Side-chain edits in a minibinder against a GLPGLI family protein

A phenylalanine at the start of a target helix lay amid a cluster of binder side chains, aromatic and charged alike. It belonged to a GLPGLI family protein from Muribaculaceae, the target of a helical minibinder of 78 residues. Each effect reported here rests on a computed assessment of a predicted structure; nothing was measured.

Target sequence: MKSILLSLIVLACSMGLNAQLRFSKSERIDISKMNIIYSHSIVDPVLSTEREEYEIMQIGDKYIKYDDYNRFRVDSVMLSVDSTSITFMEHGEIFNRFLPKSEFLIRDMKSNDINFYGKVFIDYYIYTEKLPKIDWTLTSESDTVCGFLCHKAMGRFRGRDWTAWYSEDIPINAGPWKFNGLPGVILRLVDSTGEHEFEAITINGLKFPILLTQSNNRFETNREEYNKSLTEYKMNPSGSIQGTELTPRNADGTEKQLPKRRLFHNPIEKE

Starting binder: MSEYERAVIRAFFEVADEYLPEVEFEARFRALTIILFIAENASREDTFNMMVKAFEALAGGGKPIPPDARRTFRAATQ

In silico complex, binder last:
């Protein structure tokens, strides 16, 4: 197992990068034709706490990107600045203003491959899977969401039962996260426990770049291994440092015990 | 994020810009992630020590931290 300190040294000594760029590059992979911003309410029943987050679905010609809205805002600011002249302090101030999350996914609409991009502690990951099939039960119930007539459907996905509200007025097979398979875009999505709720709050036809934000290295993995690693980290983040060269030490040279503290964590996918 | 943690971030950003301009920003953010974890979970002295370790690792290992950078880290962790 590589030392965390050694990993820092390897990154600092990366060859050829000193002359090229000070930031990870963002590649423009498409231009959106439609953007949907969702509010995403999440309950952690173990911590008895709730968070509200915002996510953006960008629908282009070739790709659909589902991303943290604060990351989209950081990326938008970064497109407007001279990347060769911005300092780490200035970048850090933008980051601290928005506090973007690290996970996003990109669906290739031709192949229906999903590339999922994630981070566990300091390590970046990618995995690929096919767009999952969800067997929806359609109902006649209707409601209005974000100003659109929607119909109710129910389905099971990866350990949760979901109620989706989709609009045929936007005849795009897409929804929050990996949700798909209805004859219109999903504008509201609630799991039966109430632990997850997505609701569209903004829909526009503005044309924005769809960006693939690169890191220098991503470890290839699969969905099961990524989810396991993320859960192990979230259940005890100290476990990523305890017992390594980075563990703080008492005056007598013994390791200080870092607290065992659980972070907020209630994944969309239970399975 | 606490006022203390913000001070730690600012100090590390300032020192990295002045003394580590060649270090890629991804490496700086990985180091900062570790520093902030220690700031939330260990003492201020432990945080100071981690900031120094991270600087020396990013500077190519074995180079002593400049006195001004050390003072900046100390001020942020007091």
């Amino acid at each position: 197992m590589k030392s965390i300190l050694l990993s820092l040294i390897v990154l600092a000594c990366s060859m050829g990068l000193n002359a090229q760029l000070r930031f990870s590059k963002s590649e423009r992979i498409d231009i959106s034709k439609m953007n949907i911003i969702y509010s995403h309410s999440i309950v952690d029943p173990v911590l008895s706490t709730e968070r509200e987050e915002y996510e953006i679905m960008q629908i282009g010609d070739k790709y659909i990107k589902y991303d943290d809205y604060n990351r989209f805002r950081v990326d938008s600011v970064m497109l407007s600045v001279d990347s060769t002249s911005i300092t780490f302090m200035e970048h850090g101030e933008i980051f601290n203003r928005f506090l973007p999350k690290s996970e996003f996914l990109i669906r290739d609409m031709k192949s229906n491959d999903i590339n999922f991009y994630g981070k566990v502690f300091i390590d970046y990951y990618i995995y690929t899977e096919k767009l999952p099939k969800i067997d929806w039960t359609l109902t006649s119930e209707s409601d209005t969401v974000c100003g659109f007539l929607c119909h109710k459907a129910m389905g099971r996905f990866r350990g949760r039962d979901w109620t989706a509200w989709y609009s045929e007025d936007i005849p795009i097979n897409a929804g929050p996260w990996k949700f798909n398979g209805l004859p219109g875009v999903i504008l509201r999505l609630v799991d039966s426990t109430g632990e997850h709720e997505f609701e569209a709050i903004t829909i526009n036809g503005l044309k924005f770049p769809i960006l693939l934000t690169q890191s220098n290295n991503r470890f290839e993995t699969n969905r099961e291994e990524y989810n396991k690693s993320l859960t192990e980290y979230k259940m005890n983040p100290s476990g990523s440092i305890q017992g390594t060269e980075l563990t703080p030490r008492n005056a007598d040279g013994t390791e200080k015990q870092l607290p065992k503290r659980r972070l907020f964590h209630n994944p969309i996918e239970k399975e | 994020m606490s006022e203390y943690e913000r001070a730690v971030i600012r100090a590390f950003f300032e020192v990295a810009d002045e003394y580590l301009p060649e270090v890629e920003f991804e490496a700086r953010f990985r180091a900062l992630t570790i520093i902030l974890f220690i700031a939330e979970n260990a003492s201020r002295e432990d945080t100071f020590n981690m900031m120094v370790k991270a600087f020396e690792a990013l500077a190519g290992g074995g180079k002593p931290i400049p006195p001004d950078a050390r003072r900046t880290f100390r001020a942020a962790t007091q």

In the starting model, binder helices 1 and 2 met around that phenylalanine, target Phe88. Helix 2 continued across target Phe121 and Ile122, while helix 3 reached target Leu246 and Lys256. Each step was compared with the baseline, meaning the best design up to that point.

1. N41W and L58V were made together. Binder Asn41, in helix 2, had rested on target Pro259, while Leu58, in helix 3, had grazed target Leu8 and Ala12. The pair was disfavored by the calculation and dropped. No reliable complex was predicted, so crowding by the bulky tryptophan was only a possibility.

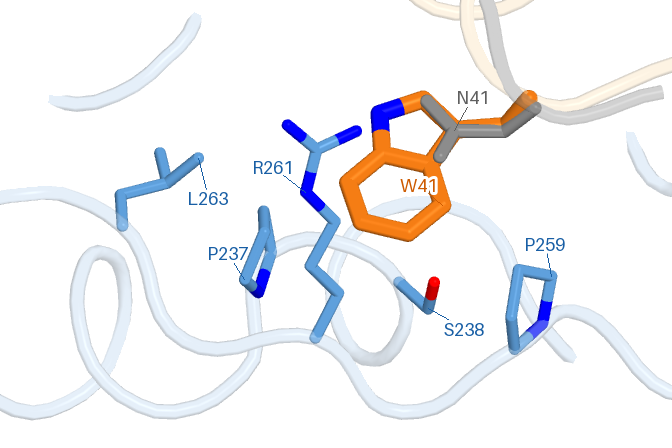
N41W is shown with the old side chain in gray, the new one in orange, and target residues including Pro259 and Arg261 in blue. The close-ups each come from a single predicted structure, whose polar contacts are dashed; the text follows the consensus of the predictions, so the two can differ.

2. M50V put a shorter, branched side chain in helix 3, where methionine had lain against target Leu246, and K63R changed a loop residue with no lasting target contact. The variant underperformed in silico. Its placement was uncertain, though valine may have been too short to reach the leucine.

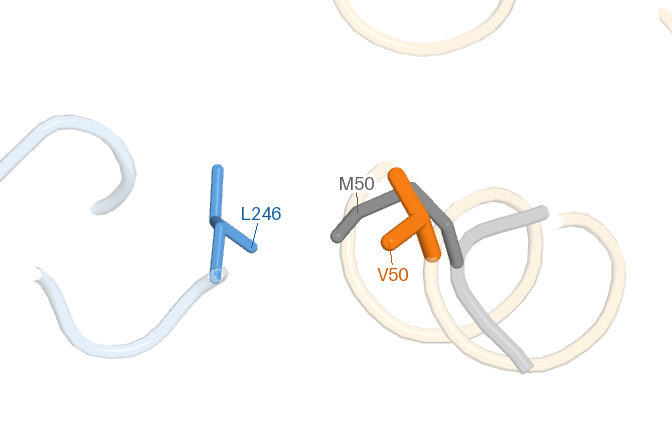
M50V is shown beside target Leu246.

3. R10L replaced a helix 1 arginine that had formed a salt bridge with target Glu93, and I38H replaced a helix 2 isoleucine that had touched target Pro248. The combination was computed to be unfavorable and gave no dependable binding arrangement. Losing the charge pair, making a nonpolar contact more polar, or both could have been responsible.

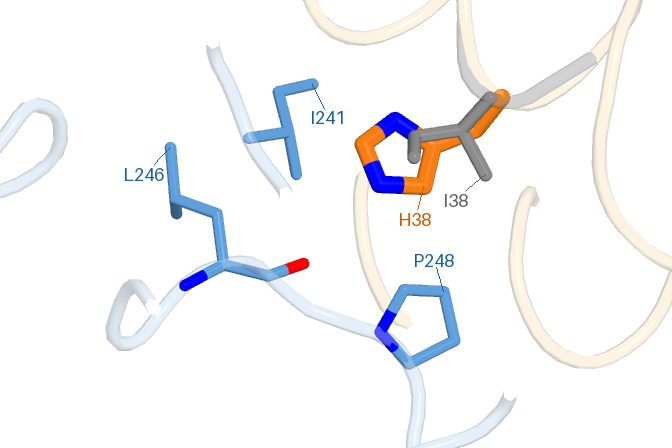
I38H, laid onto the baseline's pose, is shown with target Ile241, Leu246 and Pro248.

4. K53M exchanged a helix 3 lysine that had hydrogen-bonded to the backbone of target Glu245. The calculation disfavored it, and the binder could not be placed with confidence. Methionine has much of lysine's length but no amino group, which suggested that the charged tip mattered in this design.

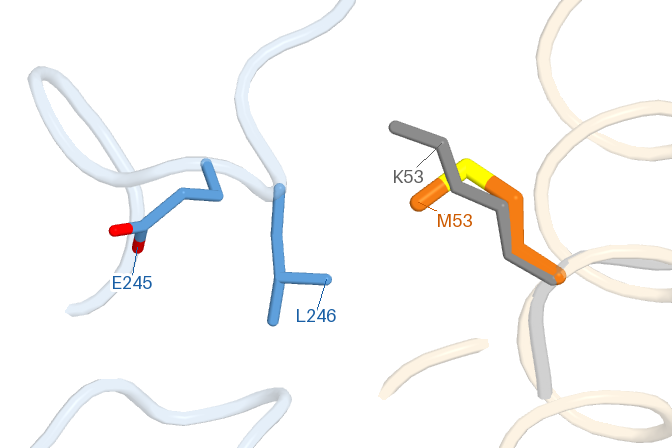
K53M, superimposed on the baseline's pose, appears with target Glu245 and Leu246.

5. F25P and T33E both altered helix 2. Binder Phe25 had shared a backbone hydrogen bond with target Arg22 and nestled among target Arg22, Phe23, Thr87, Phe88 and His91; binder Thr33 had touched target Phe121 and Ile122. The result was computed to be about neutral, and the baseline stood. The proline retained only target Phe23, while the glutamate kept target Ile122 and formed a salt bridge with target Lys119. A gain at one site may have offset a loss at the other.

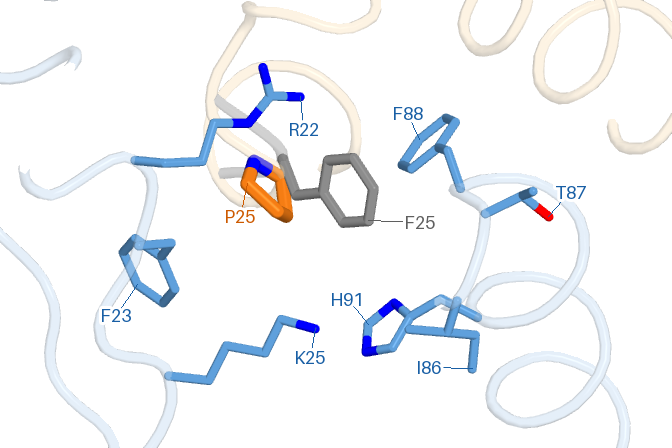
F25P is shown among target Arg22, Phe23, Thr87, Phe88 and His91.

6. R28F replaced a helix 2 arginine that had lain on target Phe88, near the like charge of target Arg22. D46Q neutralized a helix 3 aspartate that had touched target Pro248 and paired with target Lys256. Together they underperformed in silico, leaving no trustworthy model of the complex. Loss of the salt bridge was a plausible cause, but the edits were not separated.

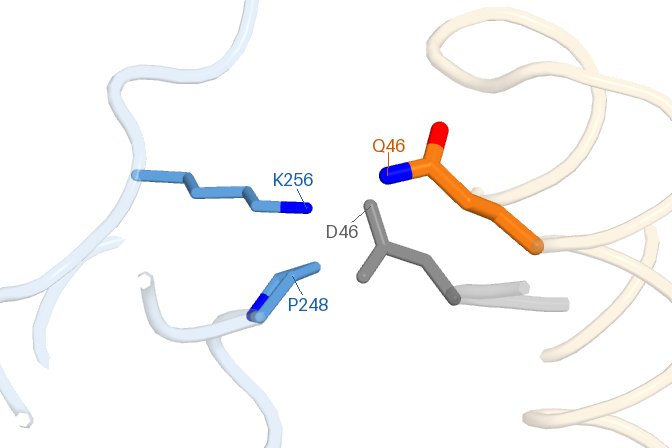
D46Q, laid onto the baseline's pose, is shown with target Pro248 and Lys256.

7. S43V changed a binder loop serine that had only brushed target Lys256. The edit was computed to be unfavorable, and no reliable pose emerged. So faint a contact did not explain the result; a branched, nonpolar residue may have suited the loop poorly.

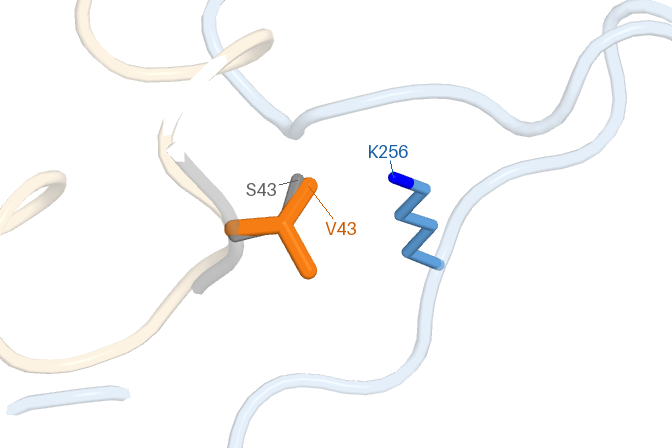
S43V is shown near target Lys256.

8. A16L enlarged a helix 1 alanine that had touched target Phe88, and E24S shortened a loop glutamate at the fringe of target Leu21, Arg22 and Asn216. The pair was strongly favored by the calculation and became the baseline. In this model, however, the leucine had no consistent partner and the serine made only glancing contacts. Elsewhere, binder Ile9 gained target Met89 and binder Phe25 gained target Gly92, while some helix 1 packing was lost. These shifts did not clearly account for so large a gain, and neither edit could be credited alone.

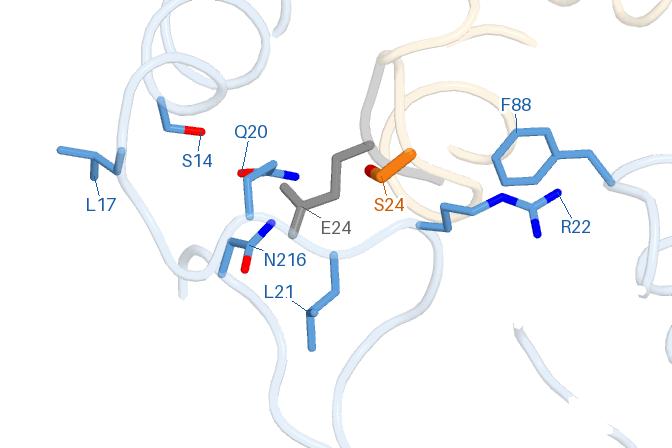
E24S is shown with target Gln20, Leu21, Arg22, Phe88 and Asn216.

9. I9Q and F29Y added polar groups to helices 1 and 2. In the baseline, binder Ile9 had leaned on target Met89, and binder Phe29 had skimmed target Lys119 and Tyr124. The variant outperformed the baseline by a wide margin in silico, and both edits were carried forward. The glutamine hydrogen-bonded to target Asn96. The tyrosine lay against target Phe88 and His91, forming hydrogen bonds to that histidine and the backbone of target Gly92. Better pairing of polar groups along this target helix probably helped, though each edit's share was unknown.

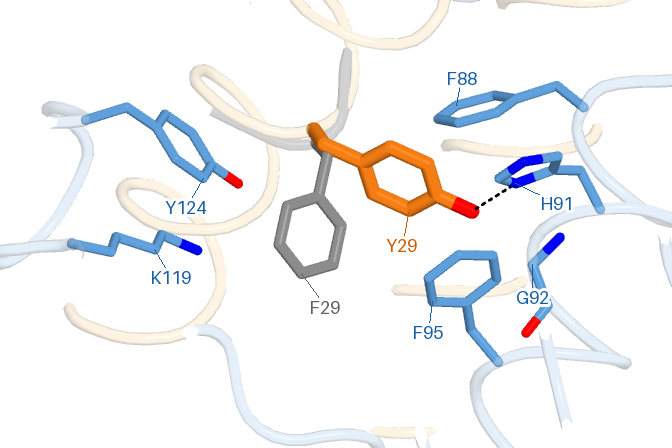
F29Y is shown with target Phe88, His91, Gly92, Lys119 and Tyr124.

10. R28Q removed the charge from the helix 2 residue lying on target Phe88. It was computed to be favorable and joined the baseline. Glutamine kept that contact, and others appeared: binder Pro21 made a backbone hydrogen bond to target Arg22, binder Val23 met target Phe88, and binder Leu58 met target Met15. Relief of the repulsion from target Arg22, suggested by the starting model, may have let the neighboring loop settle. Step 6 had also removed this charge, but with an aromatic replacement and a second edit.

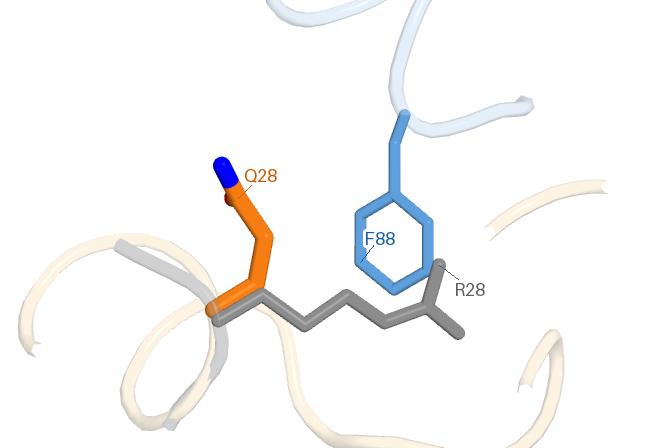
R28Q is shown beside target Phe88.

11. P21E replaced the binder loop proline whose backbone had bonded to target Arg22. The variant underperformed in silico and was set aside. The hydrogen bond survived, so the contacts offered no explanation. Because proline restricts backbone motion, it may have held the loop in a useful shape.

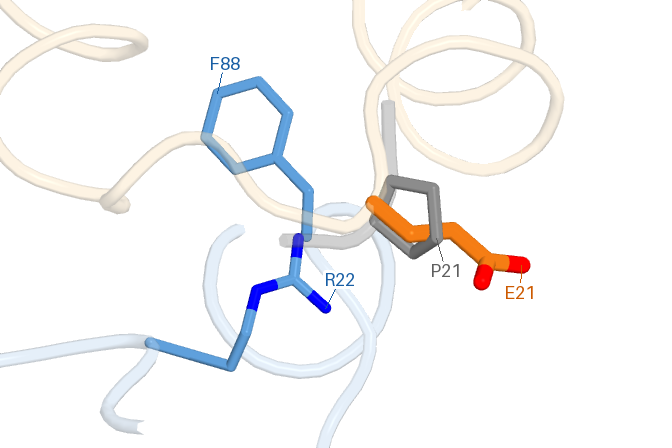
P21E is shown with target Arg22 and Phe88.

12. I34W enlarged a helix 2 residue seated among target Phe121, Ile122 and Leu246, while D46E lengthened the acid beside target Pro248 and Lys256. The calculation disfavored the pair. Tryptophan kept the old partners and added target Ile241, and glutamate preserved the salt bridge, although binder Val23 lost target Met15. The larger side chains may have disturbed an already close fit.

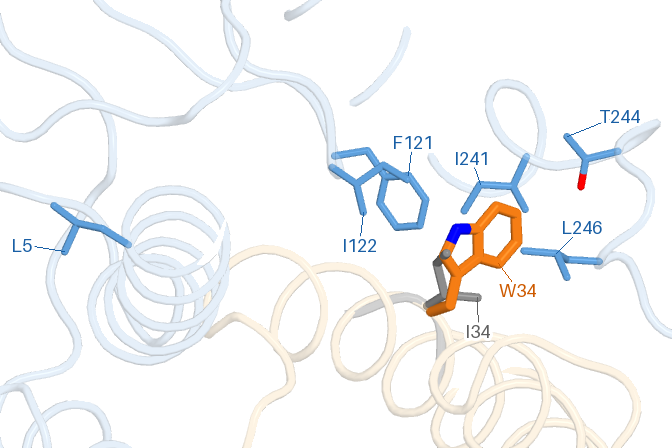
I34W is shown among target Phe121, Ile122, Ile241 and Leu246.

13. Q9T shortened the side chain that had hydrogen-bonded to target Asn96, and P21L replaced the proline next to target Arg22. This variant was computed to be highly unfavorable. Both hydrogen bonds gave way to marginal contacts, and new bonds from binder Tyr29 to target His91 and binder Asn41 to target Arg261 did not compensate. Threonine probably lacked the reach of glutamine, and the loop may again have missed its proline.

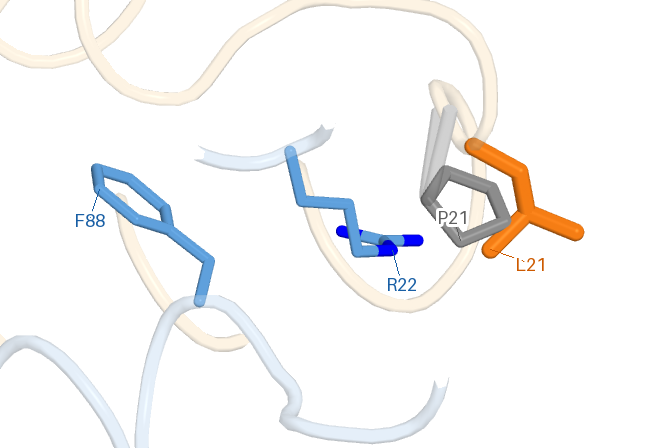
P21L is shown with target Arg22 and Phe88.

14. R6M changed a helix 1 arginine that had scarcely reached target Asn96. The calculation showed essentially no difference, and the edit was not kept. Methionine made no persistent contact, and binder Val23 and Leu58 lost their packing on target Met15. The edited position appeared to be peripheral.

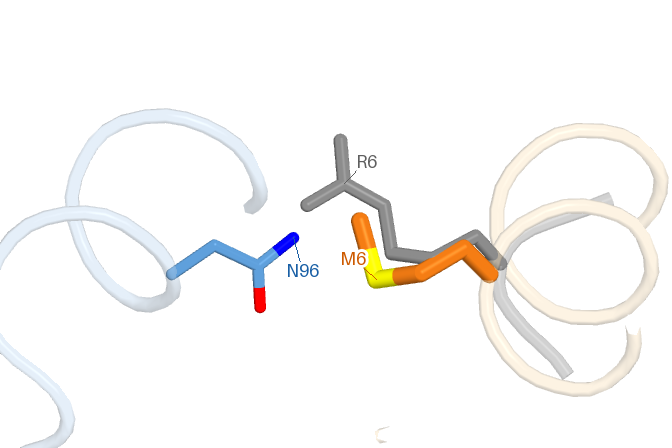
R6M is shown near target Asn96.

15. F37Y added a hydroxyl to a helix 2 ring that had rested on target Pro237, Ser238 and Ile241. The variant was roughly level with the baseline in silico, so phenylalanine stayed. Tyrosine preserved the packing and hydrogen-bonded to the side chain and backbone of target Ser238. Those bonds may merely have repaid the cost of taking the hydroxyl out of water.

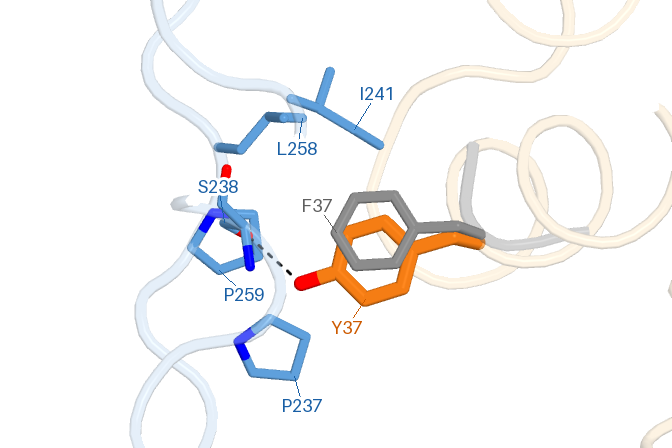
F37Y is shown with target Pro237, Ser238 and Ile241.

16. L16W enlarged the helix 1 leucine, which in this baseline touched target Phe88. E26V replaced a helix 2 glutamate that had hydrogen-bonded to target Ser215 and the backbone of target Asn216. The pair underperformed in silico. Tryptophan still met target Phe88, but valine lost the hydrogen bonds, and binder Pro21 and Val23 lost their hold on the target. Either the missing carboxylate or crowding by the large ring could have been the cause.

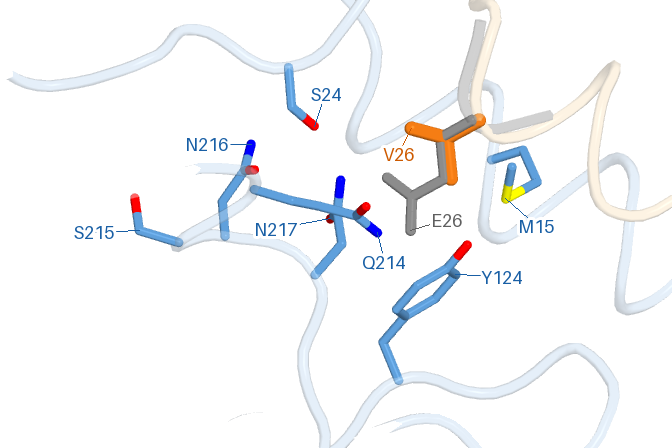
E26V is shown with target Gln214, Ser215, Asn216 and Asn217.

17. F25P removed the ring lodged among target Arg22, Phe23, Ile86, Thr87, Phe88 and His91, and Q28R restored arginine where glutamine had touched target Phe88. The calculation strongly disfavored the combination. Proline kept only part of the packing and, having no backbone NH, lost the hydrogen bond to target Arg22. The arginine still touched target Phe88, but binder Leu16 and Val23 no longer did, and binder Pro21 lost its hydrogen bond. Reversing step 10 probably contributed; the proline's share was uncertain, since it had been tolerated alongside T33E in step 5.

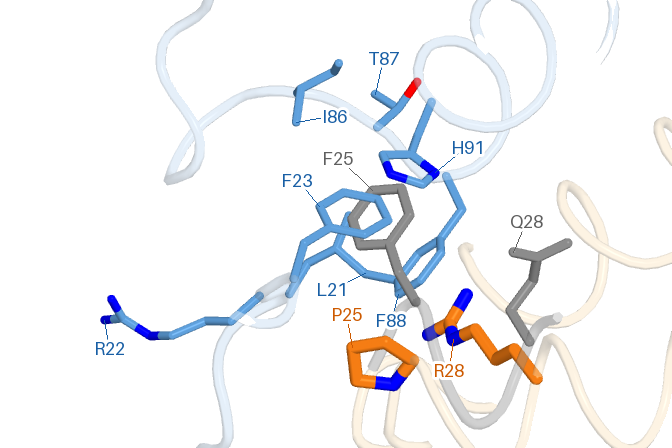
F25P and Q28R are shown with target Arg22, Phe23, Ile86, Thr87, Phe88 and His91.

The best design was that of step 10, carrying I9Q, A16L, E24S, R28Q and F29Y. It far outperformed the starting binder in silico, and its interface was predicted with confidence.

Final binder: MSEYERAVQRAFFEVLDEYLPEVSFEAQYRALTIILFIAENASREDTFNMMVKAFEALAGGGKPIPPDARRTFRAATQ

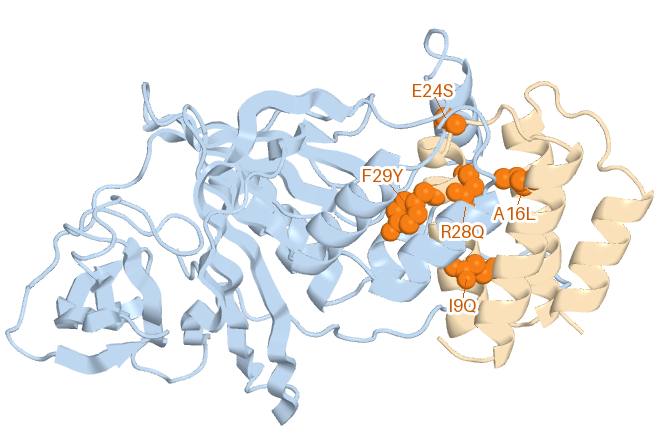
The final complex is shown with the target in pale blue, the binder in pale orange, and the side chains that differ from the start as orange spheres.

Overall, the predictions favored a binder that enclosed target Phe88, here with Phe13, Leu16, Val23, Phe25 and Gln28, while binder Asp17 hydrogen-bonded to the target backbone there. Near target Arg22, they preferred proline at binder position 21 and neutral glutamine over arginine at 28. Binder Leu16 with Ser24, and Gln9 with Tyr29, were favored as pairs. Gln9 kept its bond to target Asn96, whereas Tyr29 lay on target Lys119 in the final model, so its earlier hydrogen bonds were not a fixed feature.

Further along the interface, the favored design set a medium-sized nonpolar residue at binder position 34 against target Phe121 and Ile122, an aromatic ring at 37 against target Pro237 and Ile241, and methionine at 50 against target Leu246. Binder Arg10, Arg30, Glu40 and Asp46 supplied opposite charges for target Glu93, Asp123, Arg261 and Lys256, respectively, and binder Glu26 hydrogen-bonded to target Ser215 and Asn216.

The predictions argued against P21E, S43V and K53M individually. Less certainly, because the edits came in pairs, they argued against removing the binder's polar partners at 9, 10, 26 and 46, or introducing tryptophan at 16, 34 or 41. Added bulk or an extra hydrogen bond did not by itself ensure better predicted binding.